The surface this nanobody covered was mostly helical: a hydrophobic patch edged with charged residues, beside a short turn with exposed backbone groups. It belongs to a helix-turn-helix transcriptional regulator from a Candidatus Lokiarchaeota archaeon. All structures and binding outcomes here were computed, not measured.

Target sequence: METPKKLENMRKELEIISEKTRYKILLTLLASEKSLSFSRLREILPSIPENNLNYHLKILKENNFIKNEKRIGYKRSEPRSFYSLSKKSIDLFDNLGLTAVKEEFQALFKQMT

Starting nanobody: QVQLQESGGGLVQPGGSLRLSCAASGDISSLRFLGWYRQSPGKQRELVATINSAGFAFHVYSVKGRFTISRENAKNAWYLQMNSLKPEDTGVYYCHARLREGESSWGQGTQVTVSS

Predicted structure:
């Protein structure tokens, strides 16, 4: 039984993930199947200005679409942020049938790395 | 096995509209969701829109507000209403079905050309 509030929440979440930059970020994380540093995300998505990337990562984190893990990198004293998909994002992509997009994008991603 | 047959492609001027149709036949009870993809010359096939069995639709940003995926359960048919077409929408449009066990079925494609 779906309540009006539950339906409205789904619509809001679909709006968040459908934004151009956030969609690209989510697909990149989906295809990588691992966490990616901020600098690695910039390398893969060079057309996205740094401030926009930070802005959209913050929105995705605040809405529980991604996780942010801090790590102390080799030869660094400050923690670095690493990003990965939350379970919510994986489940949502499954439910929307976006797995074929993952498979196609993942083949291209492997060619680049 | 599920067979998909697209129709509705063609040549239109910028700002025009087309409605693509996809008819599914065969073991349609195994369908989990259906999507429309497109491929422009020299580019990778990309998602346009999907709709799941519960009726929730997802549209990529570049077509949001202009394209609408819909379903007609009585006919086992899916549609892509394309309004305000732009030259960058030109490409071969494919109907795609994802089945319960993760298999994919693809249509043969229908050409959409938006001439400037």
């Amino acid at each position: 039984m779906e309540t009006p509030k539950k339906l409205e929440n789904m619509r809001k979440e679909l709006e968040i993930i459908s934004e151009k930059t956030r969609y690209k970020i989510l697909l990149t994380l989906l295809a990588s199947e691992k966490s990616l540093s901020f600098s690695r995300l910039r390398e893969i998505l060079p057309s996205i200005p740094e401030n926009n990337l930070n802005y959209h990562l913050k929105i995705l984190k605040e809405n529980n679409f991604i996780k942010n893990e801090k790590r102390i990198g080799y030869k660094r004293s400050e923690p670095r942020s690493f990003y990965s998909l939350s379970k919510k994002s994986i489940d949502l992509f499954d439910n929307l049938g976006l797995t074929a997009v993952k498979e196609e994008f993942q083949a291209l991603f492997k060619q680049m790395t | 096995q599920v067979q998909l047959q697209e129709s509705g492609g063609g040549l239109v001027q910028p700002g025009g509209s087309l409605r693509l149709s996809c008819a599914a036949s065969g073991d349609i009870s195994s369908l989990r969701f259906l999507g429309w993809y497109r491929q422009s010359p020299g580019k990778q096939r990309e998602l346009v829109a999907t709709i799941n069995s519960a009726g929730f639709a997802f549209h990529v940003y570049s077509v949001k507000g202009r394209f609408t995926i819909s379903r007609e359960n009585a006919k086992n048919a899916w549609y892509l209403q394309m309004n305000s077409l732009k030259p960058e929408d030109t490409g071969v449009y494919y109907c795609h079905a994802r089945l319960r066990e993760g298999e994919s079925s693809w249509g043969q494609g229908t050409q959409v050309t938006v001439s400037s």

Numbering is sequential along each chain, with no antibody scheme. Initially, the binder's CDR2 residues Phe56 and Phe58 covered the hydrophobic patch, while Phe33, Thr50 and Asn52 met the target's turn at Asn95 to Gly97. Framework residues extended the interface on either side.

Step 1 made F33N/F56I, which was predicted to enhance engagement. In CDR1, Phe33 had rested against target Leu96 and Gly97; Asn33 kept the Gly97 contact and hydrogen-bonded to the Asn95 backbone. In CDR2, Phe56 had covered target Leu7 and Met10, whereas Ile56 only grazed the patch. Binder Arg98 gained a salt bridge to target Asp94. A small amide plausibly suited the exposed backbone, though neither change was tested alone. Both entered the running best.

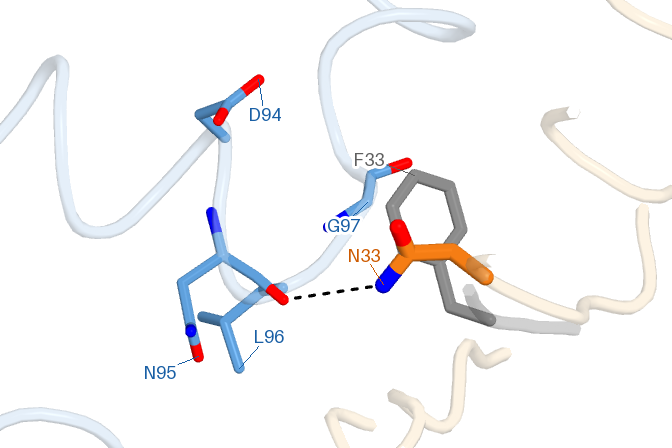
F33N beside target Asp94 to Gly97, with the old side chain gray, the new one orange and target residues blue. Dashes in these pictures mark polar contacts in a single prediction; the discussion ignores those that don't recur across predictions.

Following L99F in step 2, the target was predicted to be bound better than by the running best. Neither side chain at this CDR3 position made lasting target contact, so the effect was probably indirect. Binder Tyr37 gained a hydrogen bond to the target's Gly97 backbone and packing against Ala100, while target Leu98 switched partners from binder Phe58 to Leu47. Phe99 was kept.

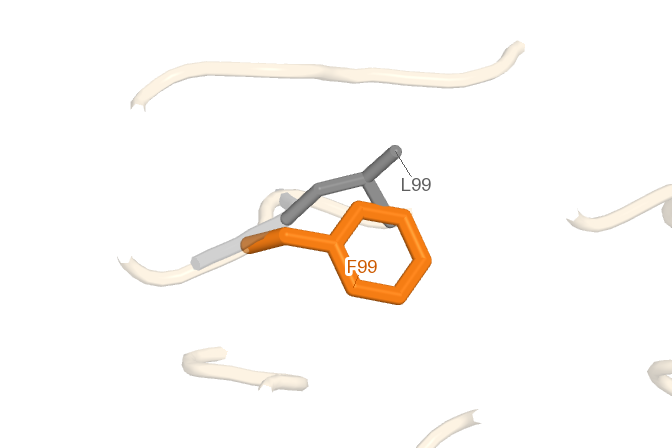
L99F, with the old binder overlaid on the new pose and no target residue close enough to draw.

In step 3, the modelled affinity of T50F/A57P declined sharply. Both CDR2 residues had made only light contact, Thr50 with target Leu96 and Leu98, and Ala57 with Leu14. The variant could not be placed reliably. A phenyl ring may have crowded the turn, or proline may have distorted CDR2.

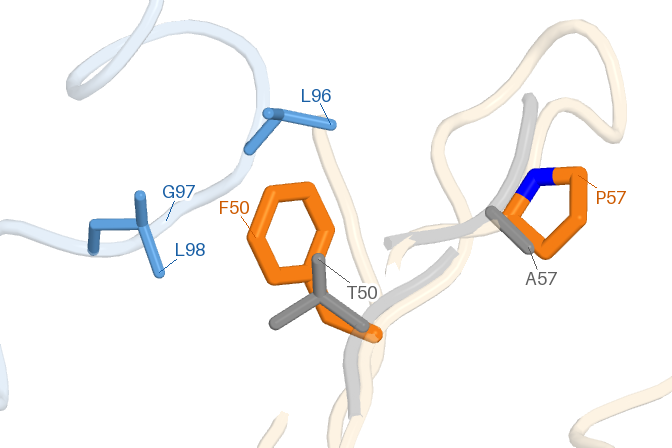
T50F/A57P on the earlier pose, near target Leu96, Gly97 and Leu98.

Step 4's R32K/N52Y/F58S was predicted to hinder binding severely. Binder Arg32 had formed a salt bridge with target Asp94, Asn52 had hydrogen-bonded to target Asn95, and Phe58 had nestled among target Leu14, Ile17, Ser18, Tyr23 and Leu96. No convincing complex emerged. Serine could hardly fill the ring's space, although the other changes may also have mattered.

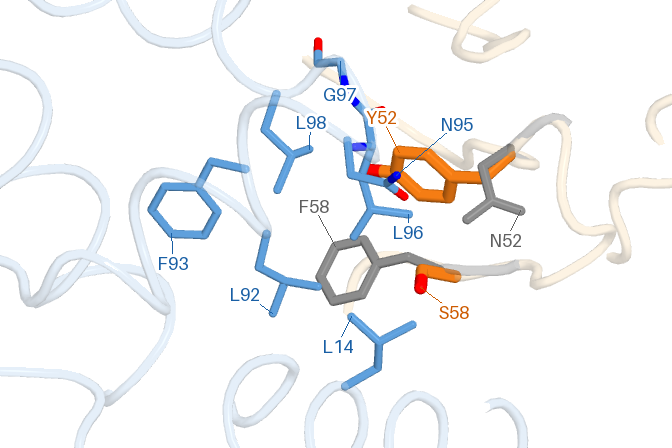
F58S and N52Y on the earlier pose, with target residues including Leu14, Asn95 and Leu96.

Step 5 changed the binder by N33R/T50I/F58Y, and a large predicted impairment followed. The binding mode became uncertain, so explanations are tentative. Arginine may have been too long to reproduce binder Asn33's bond to the turn, isoleucine removed Thr50's hydroxyl, and tyrosine added one in Phe58's largely nonpolar site.

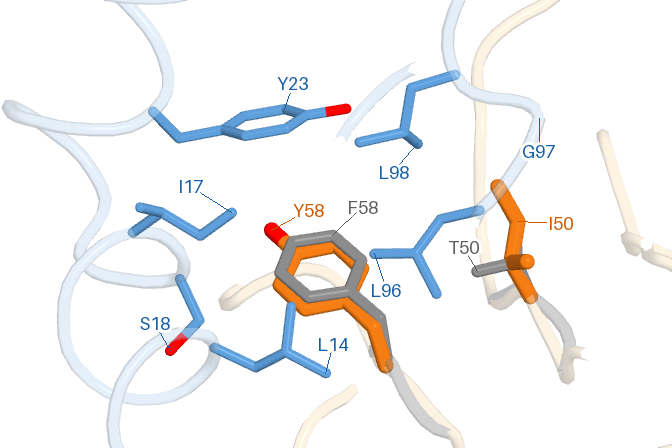
F58Y and T50I on the earlier pose, with target residues including Leu14, Tyr23 and Leu96.

The R32Y/I56P/R98D variant of step 6 was expected to bind far more weakly. It lacked both arginines that had paired with target Asp94, and put proline where Ile56 had by then settled against target Leu7, Met10 and Arg11. No dependable pose remained; repulsion between binder Asp98 and target Asp94 was one possible cause.

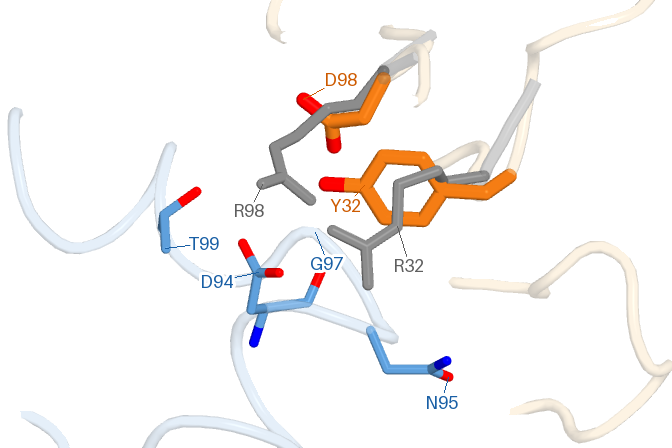
R32Y and R98D on the earlier pose, near target Asp94, Asn95, Gly97 and Thr99.

When the binder took on R32G/R98I in step 7, predicted engagement was badly impaired. Neither replacement could form a salt bridge with target Asp94, and isoleucine's side chain could not donate a hydrogen bond to its backbone. Those losses, or a looser CDR1, might explain why no clear pose emerged.

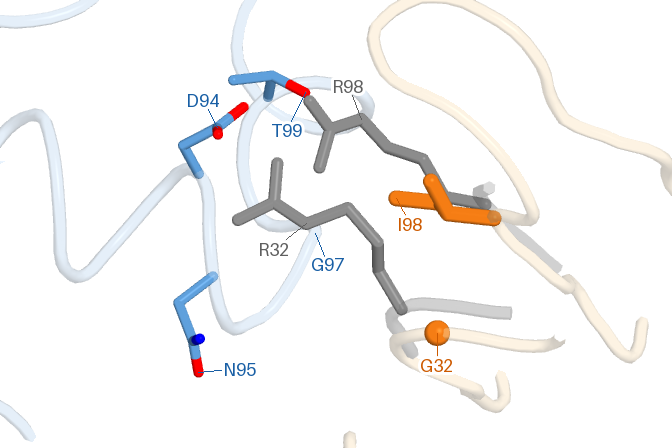
R32G/R98I on the earlier pose, near target Asp94, Asn95, Gly97 and Thr99.

Following R32W/F58W/R98L in step 8, computed binding was far worse than for the running best. Both partners of target Asp94 were again gone, and tryptophan may have been too bulky for the binder's Phe58 site. Without a trustworthy complex, these remained possibilities.

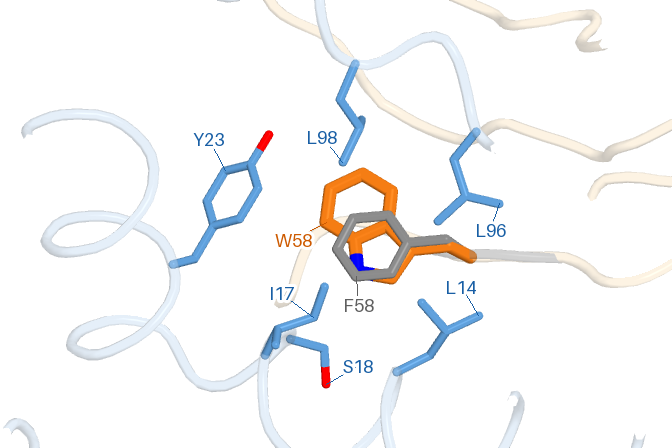
F58W on the earlier pose, among target Leu14, Ile17, Ser18, Tyr23, Leu96 and Leu98.

In silico, the affinity of step 9's N52S/I56Y/F58Y fell steeply. All three changes lay in CDR2, and the variant had no reliable placement. Serine may have fallen short of target Asn95, while the tyrosines brought extra bulk and polarity to the hydrophobic patch.

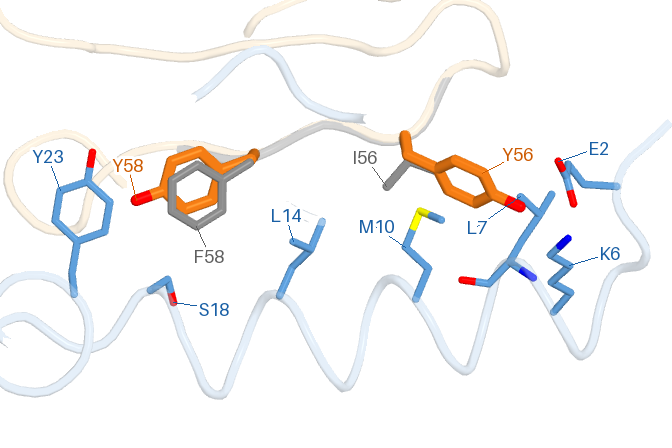
F58Y and I56Y on the earlier pose, with target residues including Leu7, Met10, Leu14 and Tyr23.

In step 10, N33H/A54I hindered predicted binding. Binder His33 bonded to the backbone of target Asp94 instead of Asn95, and Ile54 merely brushed target Glu2, where alanine had brushed Glu2 and Leu7. Binder Tyr37 and Arg98 lost their bonds to the target backbone, and Phe58 traded target Leu14 for Leu98. Gains, including a salt bridge from Arg98 to target Glu103, apparently did not compensate. The step 2 design remained the running best.

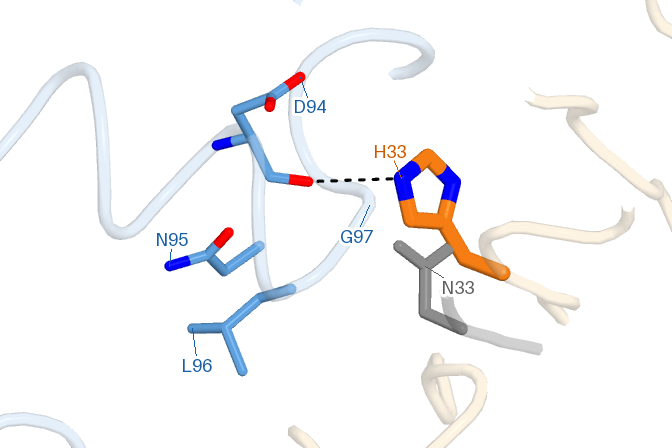
N33H beside target Asp94, Asn95, Leu96 and Gly97.

Step 11 introduced R32N/A54Y/R100P, and the predicted result was enhanced binding. In CDR2, Tyr54 packed against target Glu2 and Leu7, which alanine had scarcely reached. Binder Asn32 gave up the Asp94 salt bridge and only skimmed target Asn95, while Pro100 in CDR3, like the arginine before it, made no stable contact. Framework Gln44 and Arg45 picked up target Glu104 and Val101, respectively. The tyrosine was a plausible contributor, but was not isolated. All three changes were carried forward.

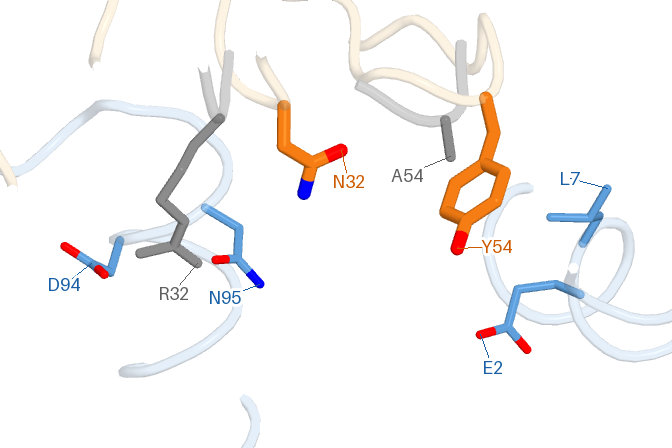
A54Y and R32N with target Glu2, Leu7, Asp94 and Asn95.

Step 12's N32M/F58L was expected to bind much more weakly than the new running best. Leucine kept binder position 58 hydrophobic but lacked the flat ring that had spanned target Leu14 to Tyr23 and Leu96. Shape may therefore have mattered, although no firm pose emerged and methionine in CDR1 could share the blame.

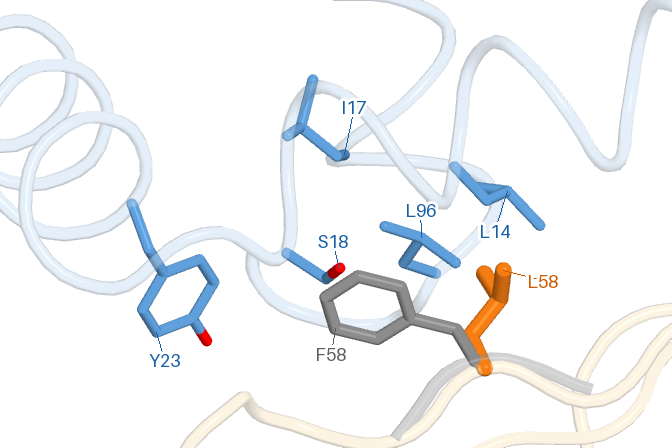
F58L on the earlier pose, among target Leu14, Ile17, Ser18, Tyr23 and Leu96.

With N33Y/T50S/Y54I in step 13, modelled engagement was greatly impaired. Binder Tyr33 lay against target Asn95 and Leu96 without asparagine's backbone hydrogen bond, and Ser50 lost most of threonine's contact with Leu96. Binder Ile54 still covered target Glu2 and Leu7 and added Met10. Farther away, binder Gln44 left target Glu104, and His96 and Trp106 left target Ala100, suggesting that a poorer fit at the turn had shifted the nanobody.

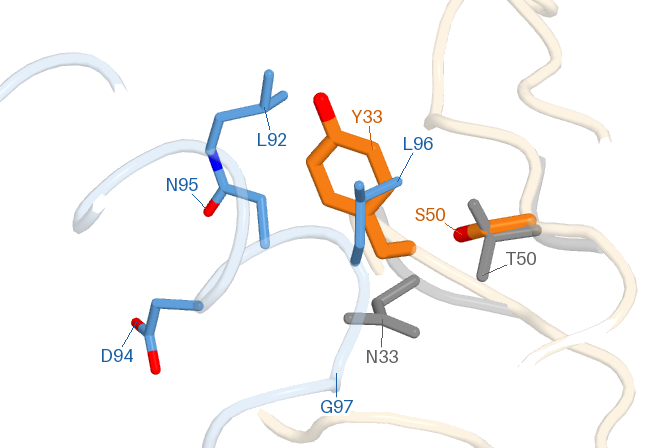
N33Y and T50S beside target Leu92 and Asp94 to Gly97.

After N32G alone in step 14, the target was predicted to be bound far worse. Binder Asn32 had hardly touched target Asn95, so contacts did not explain the loss of a credible pose. Glycine may have made CDR1 too flexible to position neighboring Asn33. This also meant that step 7 could not simply be blamed on lost charge.

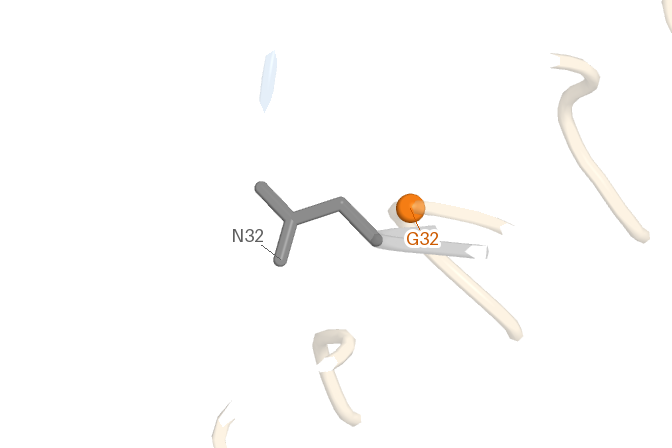
N32G on the earlier pose, with no target residue close enough to draw.

In step 15, the computed affinity of N32R/H96Y/R98Y was about on par with the running best. In CDR3, Tyr98 replaced arginine's salt bridge with a hydrogen bond to target Asp94 and packed against Asp94 and Asn95, while Tyr96 contacted target Gly97 instead of Ala100. Binder Arg32 only grazed target Asn95. Framework Tyr37 gained bonds to the target backbone, but Trp106 lost target Ala100. The trades seemed to balance, and the changes were not kept.

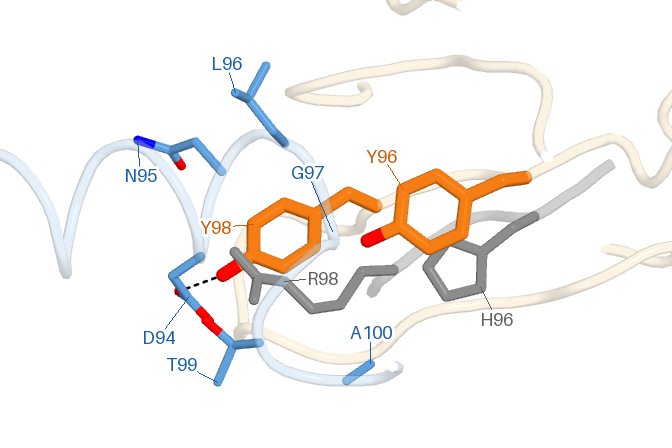
R98Y and H96Y near target Asp94 to Gly97, Thr99 and Ala100.

Step 16's Y54R/I56W strongly hindered modelled binding. Binder Tyr54 and Ile56 had shared the surface around target Leu7. Arginine might have paired with target Glu2, but no reliable complex formed. Losing the tyrosine ring or overfilling the isoleucine site could have been responsible.

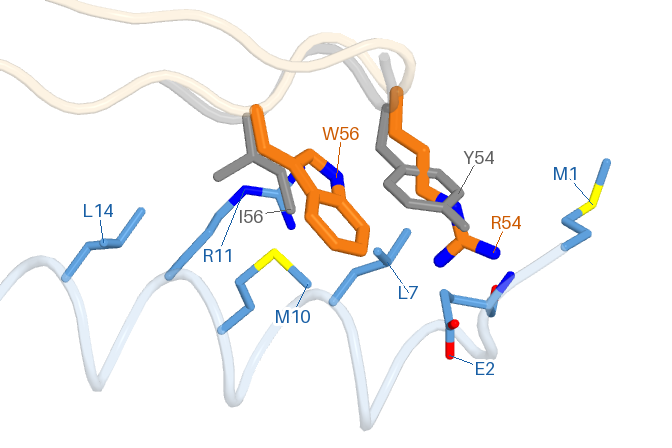
Y54R/I56W on the earlier pose, with target residues including Glu2, Leu7, Met10 and Arg11.

Step 17 changed the binder by Y54R/F58V, bringing a large predicted impairment. Both CDR2 rings were removed, and the pose became uncertain. Valine was probably too short to span Phe58's site, though Arg54, also present in step 16, may have contributed.

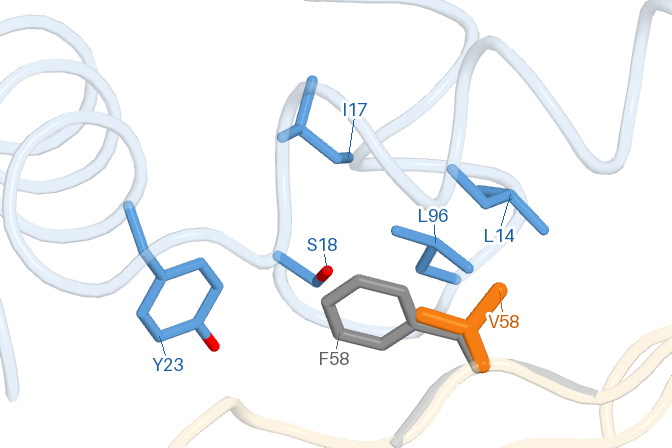
F58V on the earlier pose, among target Leu14, Ile17, Ser18, Tyr23 and Leu96.

The T50S/S104G variant of step 18 was expected to bind far less tightly. Serine lacked the methyl group of binder Thr50, which had leaned on target Leu96, while glycine replaced a CDR3 serine lightly touching target Ala100. Lost packing or added flexibility might explain the absence of a well-defined complex.

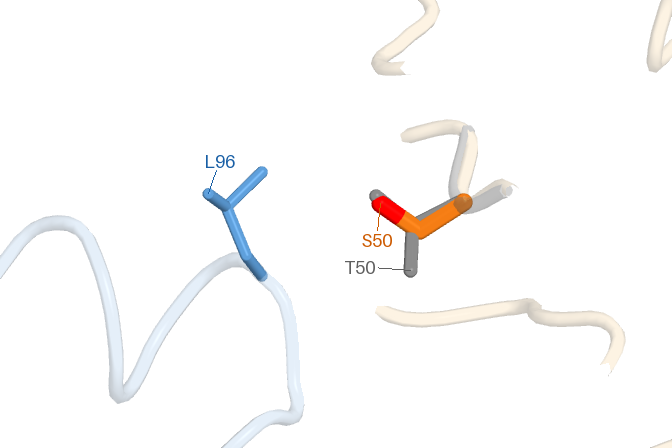
T50S on the earlier pose, beside target Leu96.

When the binder took on S30N/E103I/S104F in step 19, predicted engagement was enhanced. Binder positions 30 in CDR1 and 103 in CDR3 had no persistent target contact before or after, and Phe104 lost serine's faint touch on target Ala100. Elsewhere, binder Arg45 gained packing against target Glu104, and Thr50 a hydrogen bond to the target's Leu96 backbone. The benefit was presumably indirect, and all three changes were kept.

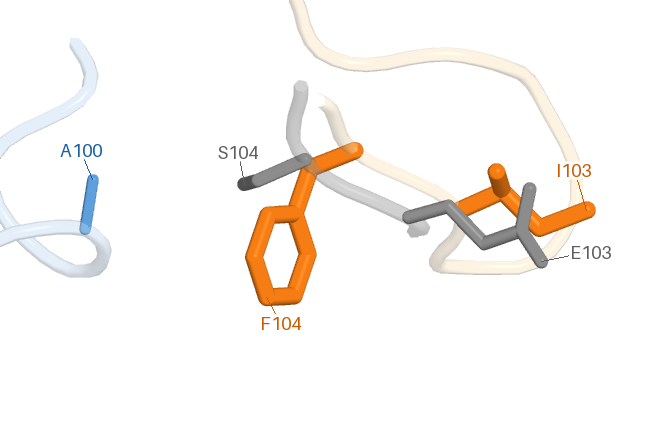
S104F and E103I, shown with target Ala100.

That design was the overall best, carrying S30N/R32N/F33N/A54Y/F56I/L99F/R100P/E103I/S104F. It had a confidently modelled interface and was predicted to bind far better than the start.

Final sequence: QVQLQESGGGLVQPGGSLRLSCAASGDISNLNNLGWYRQSPGKQRELVATINSYGIAFHVYSVKGRFTISRENAKNAWYLQMNSLKPEDTGVYYCHARFPEGIFSWGQGTQVTVSS

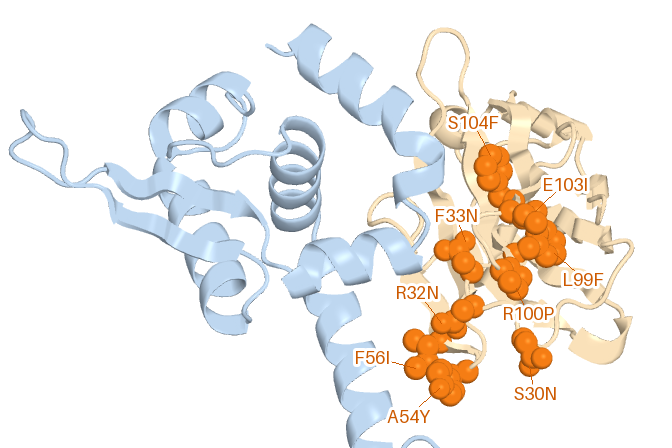
The final complex, with the target pale blue, the binder pale orange and side chains differing from the start as orange spheres.

The predictions favor a binder that fits the hydrophobic patch closely: Phe58 against target Leu14, Ile17 and Tyr23, a medium-sized aliphatic Ile56 against Leu7 and Met10, and Tyr54 covering Leu7 while hydrogen-bonding to Glu2. At the target's turn, they favor side chains that bond to backbone, with binder Asn33, Thr50 and Tyr37 meeting Asn95, Leu96 and Gly97, respectively. Binder position 98 preferably offers target Asp94 a hydrogen bond, from arginine or, in one combination, tyrosine. The framework completes the interface, with Lys64 pairing with target Glu15, Val60 and Tyr61 covering target Tyr23, and Gln44 and Arg45 meeting target Glu104.

The predictions most directly disfavor glycine at binder position 32. They also argue against replacing Phe58, Thr50 or Asn52, or putting bulky residues at 33 and 56, although those changes were only ever tried in combination.